Nanobody design against an archaeal ACT domain protein

The target was an ACT domain protein from an uncultured archaeon. The binding site lay along one face of a helix, together with the loops at either end and a neighboring strand. The binder was a 120-residue nanobody (VHH), numbered here sequentially along its chain. All structures were computer models of the nanobody with its target, and all outcomes were predicted from those models, with nothing measured.

Target sequence: MKQLTIVTDDRVGLLADISYILGRSRINIDSISAGVAGGKAFINLSINDASRATALLKTNKYEVVESDMLVVKLPDTPGELAAVSKKLTDANISIQSVAVLAKGENVVFDGIKVDKIESARKLLKEYIDFEK

Starting nanobody: QVQLVESGGGLVQPGGSLRLSCAASGFTFRNYIMSWVRQAPGEGFEWVSSIITNGGTFDGDSAKGRFTTSRDDAKNTLYLQMSNLQPEDTGVYYCATIRVYGDHITLDSWGQGTQVTVSS

In silico complex, binder last:
């Protein structure tokens, strides 16, 4: 299973439309999690055909996050990013860049570019479930 | 208590045009993907088109270039504009809601249908 993150303007019907587009091409979605901040929706998909899904999503004008960037949901409180950075460093995962992607009332979505994306995803599993 | 009521069918000559309507109630129409499906006499159901919540359309082979699907979310109404109609377009036209199950798409709720007859 591979993971994709979609970033788009939030709107009603968004998940239904994405599910239909992928389902028409028989791409199986194993799991979905979605979060909203700053008028943007962040959608994590666990799927078995990431290459075809990325192509379809881009054709339908959705932005798919780069494969070496991990999108994390953090509380908007001091020290949260530092704690994540320490977890990555302690696991010998190099942080190549960090960008704030969206900021809500009590939440921040950050993009973290790393050298070992699959290891980072495993390590930060609780931060990539956007529904918590 | 989803209700879908098709209208606008009738008798038309080959080459003619019709506009079908589907009035929806009992659900929040703007949040639903909608489809047109038809059934010719003695045949199975044929998918005609679908329209997603942002207004994007997907057309079946029989609809390409001749039929246009649209929605008016303020009026809870789905439309099918049909042009250059031919006798093989004769049948009952249904509107339906869509349900997606992973990689499967099924039609969930259906209307009663409206008859389209193309004949000289």
């Amino acid at each position: 299973m591979k993971q994709l993150t979609i970033v788009t303007d939030d709107r009603v019907g968004l998940l239904a439309d994405i599910s239909y587009i992928l389902g028409r091409s028989r791409i199986n979605i194993d799991s979905i999690s979605a979060g909203v901040a700053g008028g943007k929706a962040f959608i994590n998909l666990s799927i078995n055909d990431a290459s075809r899904a990325t192509a379809l999503l881009k054709t339908n004008k959705y932005e798919v996050v780069e494969s070496d960037m991990l999108v994390v949901k953090l509380p908007d409180t001091p020290g949260e990013l530092a704690a994540v950075s320490k977890k990555l460093t302690d696991a010998n995962i190099s942080i190549q860049s960090v960008a704030v992607l969206a900021k809500g009332e009590n939440v921040v979505f950050d993009g973290i570019k790393v050298d070992k994306i699959e290891s980072a995803r495993k390590l930060l599993k609780e931060y990539i479930d956007f529904e918590k | 208590q989803v209700q879908l009521v098709e209208s606008g069918g009738g008798l038309v000559q080959p080459g003619g045009s019709l506009r079908l309507s589907c009035a929806a109630s009992g659900f929040t129409f703007r949040n639903y993907i909608m489809s047109w499906v038809r059934q010719a006499p003695g045949e199975g159901f044929e998918w005609v088109s679908s329209i997603i919540t942002n207004g994007g359309t997907f057309d079946g082979d029989s609809a390409k270039g001749r039929f246009t699907t649209s929605r008016d979310d303020a009026k809870n109404t789905l439309y099918l504009q049909m042009s250059n109609l031919q006798p093989e377009d004769t049948g009952v036209y249904y509107c339906a809601t869509i349900r997606v199950y992973g990689d499967h798409i099924t039609l969930d709720s259906w209307g009663q249908g409206t008859q389209v007859t193309v004949s000289s």

In the starting model, the nanobody surrounded Y20 on the target helix with I33 from CDR1, with S50, I52 and F58 from CDR2, and with I98, V100 and I105 from CDR3. Toward one end of the helix, binder T53 and N54 hydrogen-bonded to target D17, and binder N31 rested against target V12. At the other end, binder D103 met target R26 and N28. Every mutation was made in the nanobody, and each trial was built on and compared with the best design up to that point, called the current lead.

Trial 1, I98Y, was predicted to weaken binding sharply. The CDR3 isoleucine had rested against target Y20, and with tyrosine in its place the nanobody could not be positioned reliably. Several binder side chains already crowded around Y20, so there may have been no room for an added aromatic ring. The starting design remained the current lead.

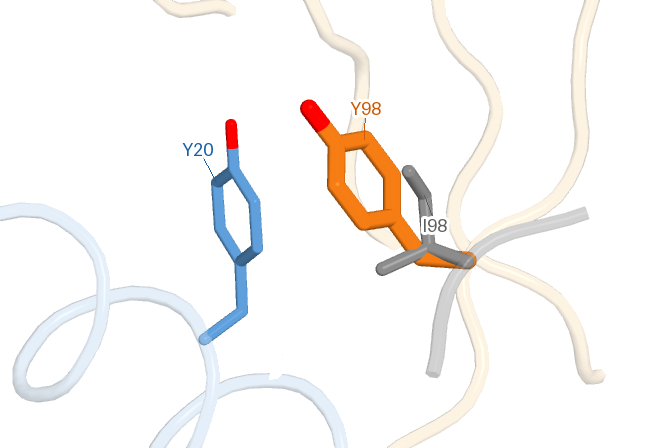
Binder mutation I98Y beside target Y20, with the old side chain in gray, the new one in orange and the target in blue. The close-ups each come from a single predicted structure, whose polar contacts are dashed; a bond that most other predictions lack is treated as absent in the text.

In trial 2, G102L was predicted to strengthen binding. Glycine at this CDR3 position had only grazed target G23, I27 and N28. Leucine reached target I29 and I32, and its backbone formed a hydrogen bond with the backbone of I29. Elsewhere, binder I52 gained contact with target I21, while binder D103 drew away from target N28. The likely benefit came from covering a hydrophobic patch that glycine, with no side chain, had left unused. G102L was carried forward.

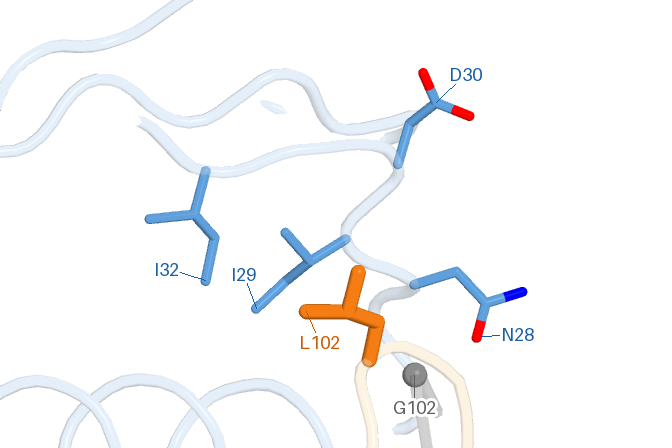
Binder mutation G102L with target N28, I29, D30 and I32.

Trial 3 combined T53Q and V100L, and the pair was predicted to impair binding severely. Binder T53 had sat against target G13 and D17 and hydrogen-bonded to R11 and D17, while binder V100 had lain against target S19 and Y20. The variant gave no dependable model of the complex. Both mutations lengthened a short side chain that lay close to the target, so either could have spoiled the fit, and neither was kept.

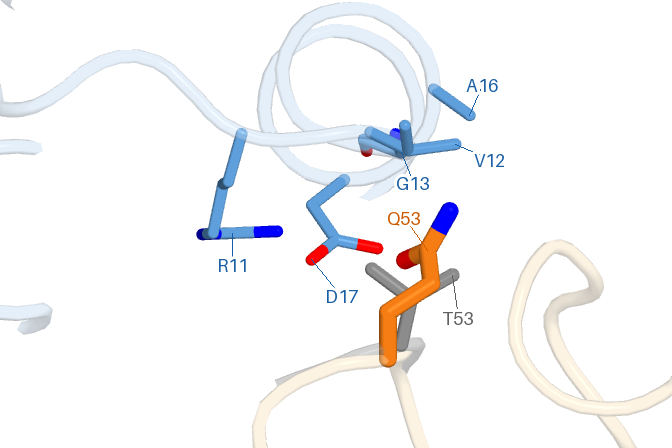
Binder mutation T53Q, with the variant laid onto the earlier design's pose, near target R11, V12, G13, A16 and D17.

V100I and L102F, tested together in trial 4, were predicted to weaken binding. Isoleucine kept the valine's contacts with target S19 and Y20. Phenylalanine, however, only skimmed target I27, N28 and I29, giving up the leucine's backbone bond and its hold on I29 and I32. Binder I52 also lost target I21, although binder T53 gained a hydrogen bond to the backbone of target G13. The contacts suggested that the rigid ring fitted the patch poorly, but the trial did not separate the two mutations. Both were dropped.

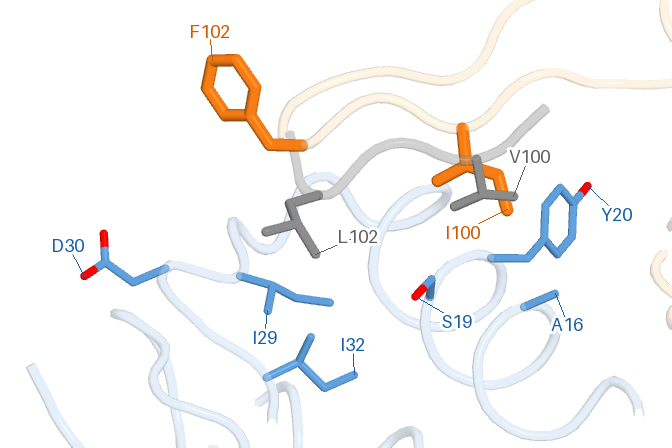
Binder mutations V100I and L102F with target A16, S19, Y20, I29, D30 and I32.

Trial 5 introduced N31S, I33K and F58Y, which were predicted to weaken binding greatly. In the current lead, binder N31 touched target V12, I33 touched target A16 and Y20, and F58 lay against target Y20, I21 and R24. No trustworthy binding arrangement emerged for the variant. I33K was the most drastic change chemically, since it put a positive charge into a nonpolar contact, but this trial could not assign the blame. The current lead stood.

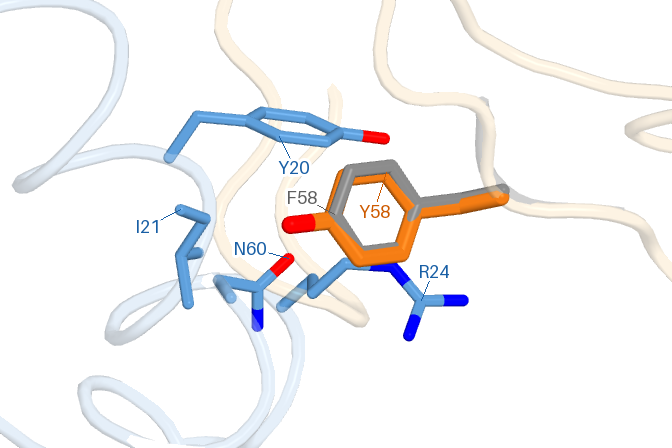
Binder mutation F58Y, with the variant laid onto the earlier design's pose, near target Y20, I21, R24 and N60.

In trial 6, S50P with F58G was predicted to impair binding heavily. Proline still touched target Y20 but had no hydroxyl to preserve the serine's hydrogen bond to it. Glycine gave up the phenylalanine's contacts with target Y20, I21 and R24 and merely brushed T59 and N60. Binder L102 also lost target I32. Removing both a polar partner and an aromatic neighbor of Y20 plausibly loosened the center of the interface, and the pair was discarded.

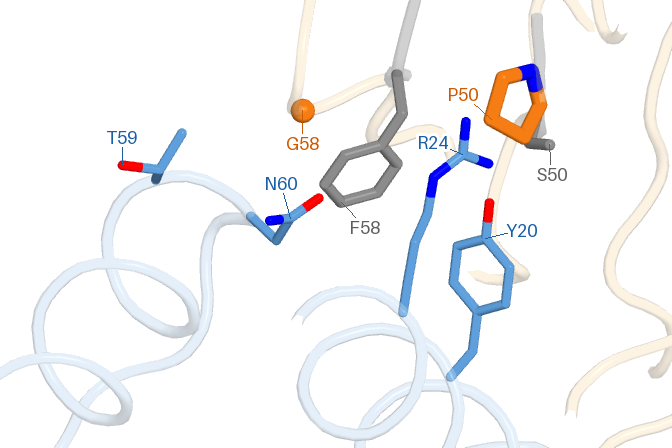
Binder mutations F58G and S50P, with the old binder laid onto the new pose, near target Y20, R24, T59 and N60.

Trial 7 made three aromatic substitutions, N31W, F58Y and V100Y, and the set was predicted to weaken binding substantially. Tryptophan touched target V12, as asparagine had. Binder Y58 kept target Y20 and R24, lost I21 and hydrogen-bonded to N60. Binder Y100 lay against target A16 and S19 but no longer reached Y20. Binder T53 again bonded to the backbone of target G13. The contacts did not fully explain so large a decline, though added bulk at 31 or 100 may have strained the fit. None of the mutations was retained.

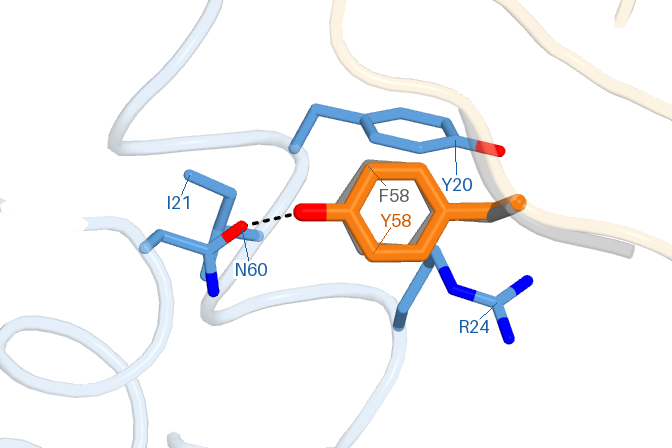
Binder mutation F58Y with target Y20, I21, R24 and N60.

Trial 8 paired I52L with N54S in CDR2 and was predicted to improve binding. Leucine touched target D17, Y20 and I21, just as isoleucine had, and serine kept the backbone hydrogen bond to target D17. Binder T53 gained the bond to the backbone of target G13, but that had also appeared in unsuccessful variants, so the contacts alone did not account for the gain. The loop may simply have settled more comfortably against the helix. Both mutations entered the current lead.

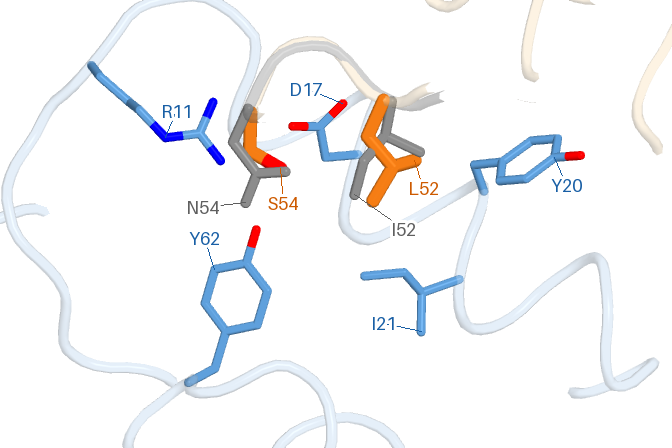
Binder mutations I52L and N54S with target R11, D17, Y20, I21 and Y62.

The CDR3 mutations of trial 9, I98V, V100T and D103E, were together predicted to strengthen binding. The smaller V98 still touched target Y20, and T100 kept the contacts with target S19 and Y20. Where aspartate had only grazed target N28, glutamate lay against N28 and I29 and hydrogen-bonded to the I29 backbone. The backbone of binder L102 also gained a bond to target S19. The extra reach of glutamate offered a plausible explanation, although no variant tested it alone. All three mutations were carried forward.

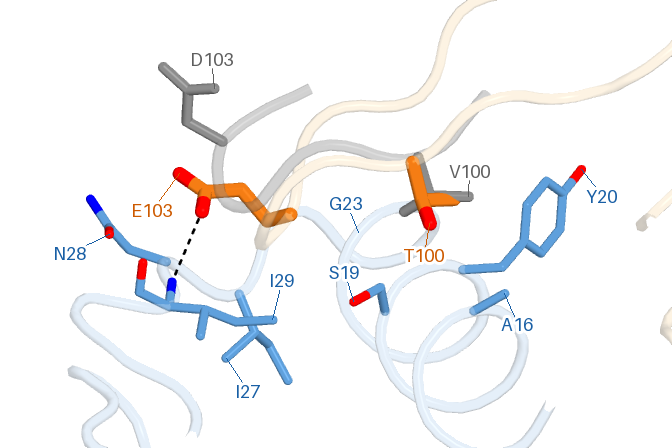
Binder mutations V100T and D103E with target A16, S19, Y20, G23, I27, N28 and I29.

In trial 10, S54A and F58Y were predicted to leave binding about the same. Alanine preserved the hydrogen bond to target D17, as expected for a bond made by the binder's backbone. Tyrosine stayed against target Y20 but lost the phenylalanine's contact with I21. With no clear gain, the current lead was unchanged.

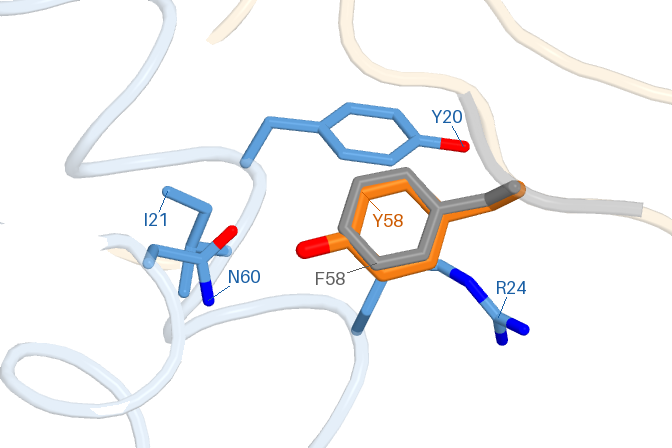
Binder mutation F58Y beside target Y20, I21, R24 and N60.

Trial 11, S54G with T100V, was predicted to make little difference to binding. Even glycine kept the backbone bond to target D17, and valine touched target S19 and Y20 as the similarly shaped threonine had. This suggested that neither hydroxyl was essential, and that the gain in trial 9 owed more to its other mutations than to V100T. The current lead kept S54 and T100.

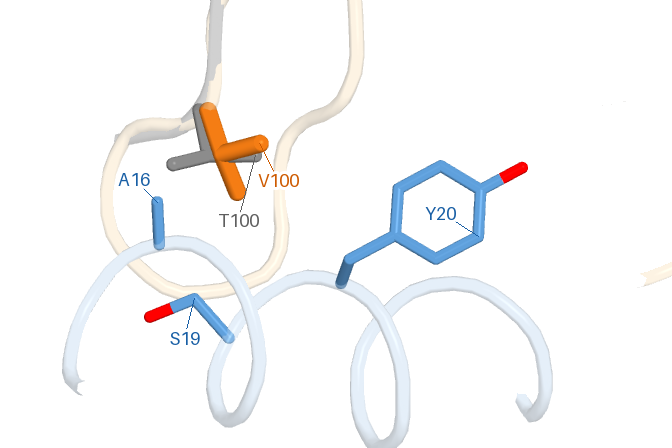
Binder mutation T100V with target A16, S19 and Y20.

For trial 12, the combination of F58W, L102Q and I105L was predicted to impair binding drastically. Binder F58 had touched target Y20 and I21, L102 had covered target I29 and I32, and I105 had lain along target Y20, G23 and R24. The variant could not be placed on the target with confidence. A larger ring, a polar amide on the hydrophobic patch or altered branching against the helix could each have contributed. All three were set aside.

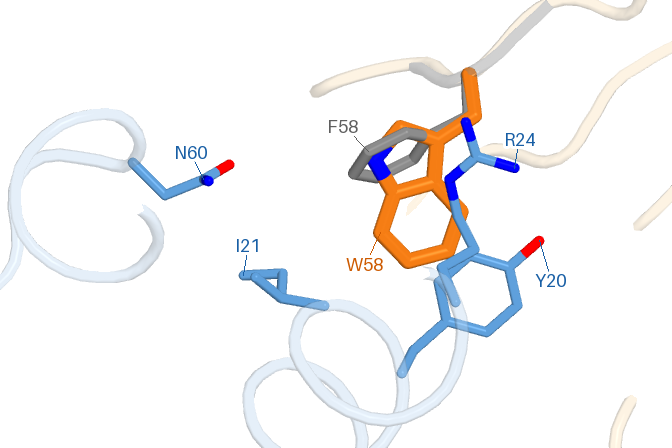
Binder mutation F58W, with the variant laid onto the earlier design's pose, near target Y20, I21, R24 and N60.

Trial 13 tested L52G alone, which was predicted to weaken binding greatly. The leucine had spanned target D17, Y20 and I21, and without it the modeling found no convincing complex. Glycine probably left a gap against the helix and made CDR2 more flexible. Leucine was retained.

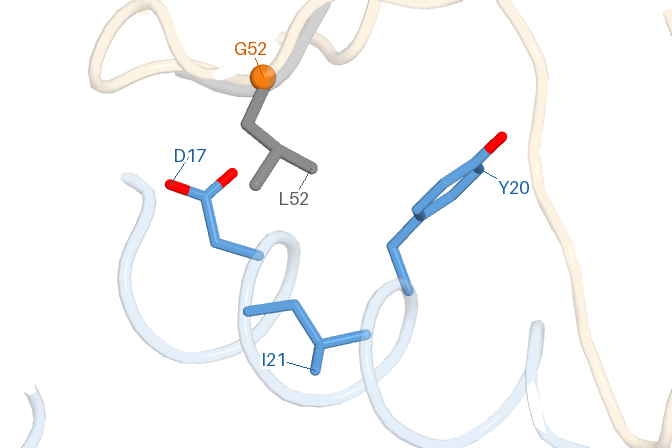
Binder mutation L52G, with the variant laid onto the earlier design's pose, near target D17, Y20 and I21.

L52E, in trial 14, was predicted to impair binding severely. Again no reliable complex was obtained. Glutamate is roughly as large as leucine, but it would have put a negative charge beside target D17 and against the nonpolar surfaces of Y20 and I21. Together with the glycine result, this implied that the position needed hydrophobic character as well as volume. The mutation was dropped.

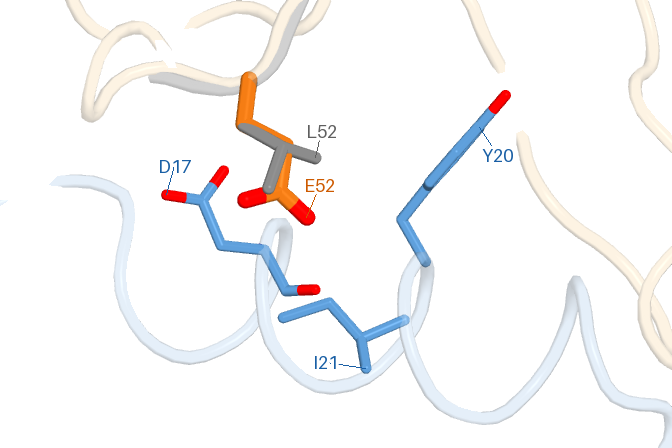
Binder mutation L52E, with the variant laid onto the earlier design's pose, near target D17, Y20 and I21.

In trial 15, S50M and T53E were predicted to weaken binding sharply. Binder S50 had hydrogen-bonded to target Y20, and T53 to target R11, D17 and the G13 backbone. The variant's placement was too uncertain to read new contacts from. Methionine could not replace the serine hydroxyl, and glutamate, though it might have paired with R11, would have crowded and repelled D17. Either change could have been responsible, and neither was kept.

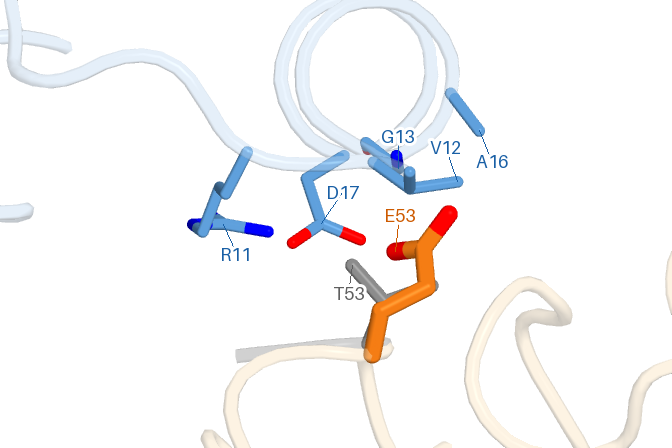
Binder mutation T53E, with the variant laid onto the earlier design's pose, near target R11, V12, G13, A16 and D17.

Trial 16, L102I, was predicted to impair binding. Isoleucine still touched target I29 but lost the leucine's contact with I32 and its backbone bond to S19. The neighboring binder E103 also lost its close fit against target I29. Since the two side chains are isomers, shape was the likely cause: isoleucine branches nearer the backbone and apparently could not span the patch. Leucine stayed in the current lead.

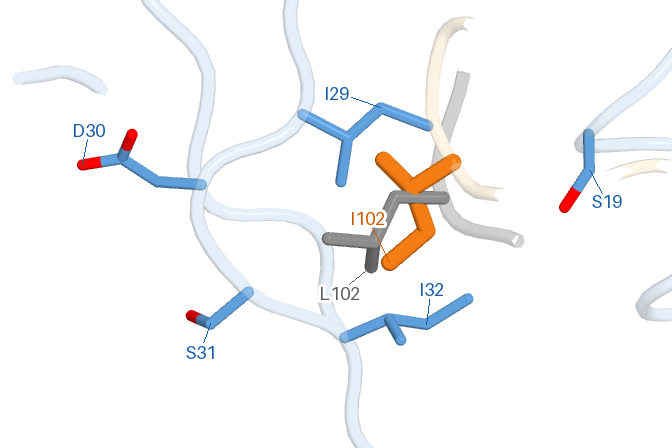
Binder mutation L102I with target S19, I29, D30, S31 and I32.

In trial 17, N31S was predicted to have essentially no effect on binding. Asparagine had rested against target V12, whereas the shorter serine only brushed V12 and G13. This contact at the rim of the site therefore seemed to contribute little. The current lead kept N31.

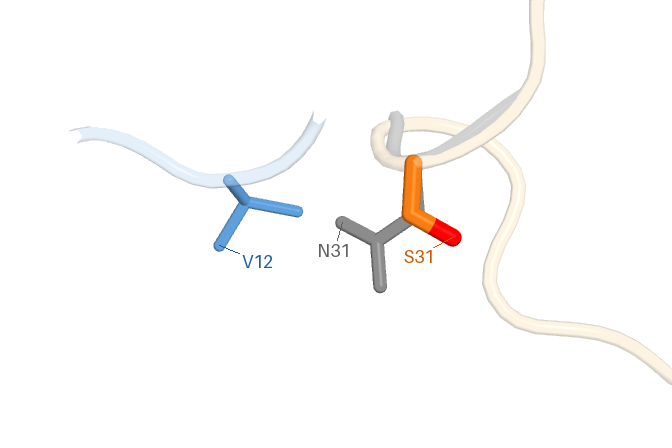
Binder mutation N31S beside target V12.

F58Y on its own, in trial 18, was predicted to leave binding roughly unchanged. Tyrosine kept the phenylalanine's contact with target Y20 and lost the one with I21, and the mutation was not adopted. Since N31S and F58Y were each tolerated alone, I33K became the likeliest cause of the decline in trial 5, although that trial had used an earlier lead. By similar reasoning, suspicion in trial 7 fell on N31W or V100Y.

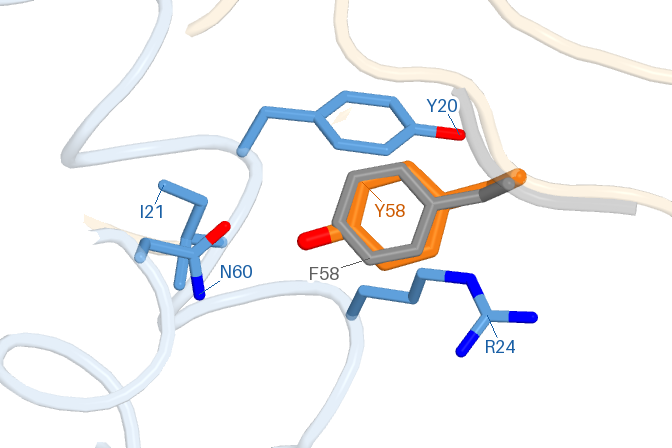
Binder mutation F58Y with target Y20, I21, R24 and N60.

The best design overall came from trial 9 and carried I52L, N54S, I98V, V100T, G102L and D103E. It was predicted to bind far more strongly than the starting nanobody. Its interface was modeled with confidence and also included a contact between binder framework residue W47 and target R24.

Final nanobody: QVQLVESGGGLVQPGGSLRLSCAASGFTFRNYIMSWVRQAPGEGFEWVSSILTSGGTFDGDSAKGRFTTSRDDAKNTLYLQMSNLQPEDTGVYYCATVRTYLEHITLDSWGQGTQVTVSS

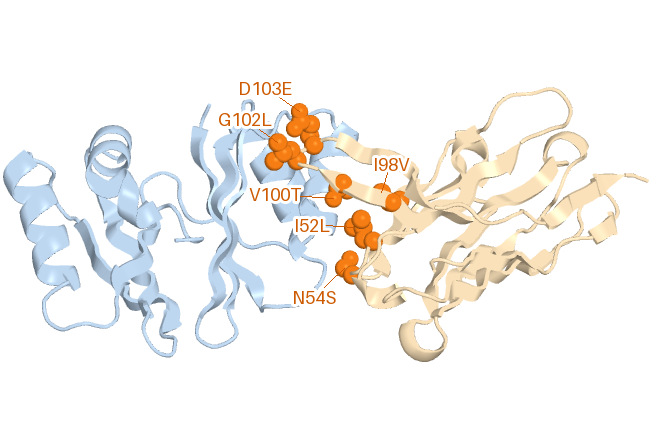
The whole final complex, with the target in pale blue, the binder in pale orange and the side chains that differ from the start as orange spheres.

Overall, the predictions favored a close, mostly hydrophobic collar around target Y20. It consisted of aliphatic side chains at binder 33, 52, 98 and 105, phenylalanine or tyrosine at 58, and compact threonine or valine at 100, with S50 supplying a hydrogen bond. Near target R11 and D17, the favored designs kept the small, polar T53, although the evidence for 33, 50, 53 and 105 came only from combined mutations. At the other end of the site, the models favored leucine at binder 102 to cover target I29 and I32, with E103 reaching the I29 backbone. Binder 31 tolerated serine, and 54, which bonded through its backbone, accepted several small residues. The predictions argued against an aromatic ring at 98, against glycine or a negative charge at 52, and against isoleucine at 102. Less directly, they also disfavored a charge at 33, longer side chains at 53, bulk at 100, and loss of the S50 hydroxyl together with the ring at 58.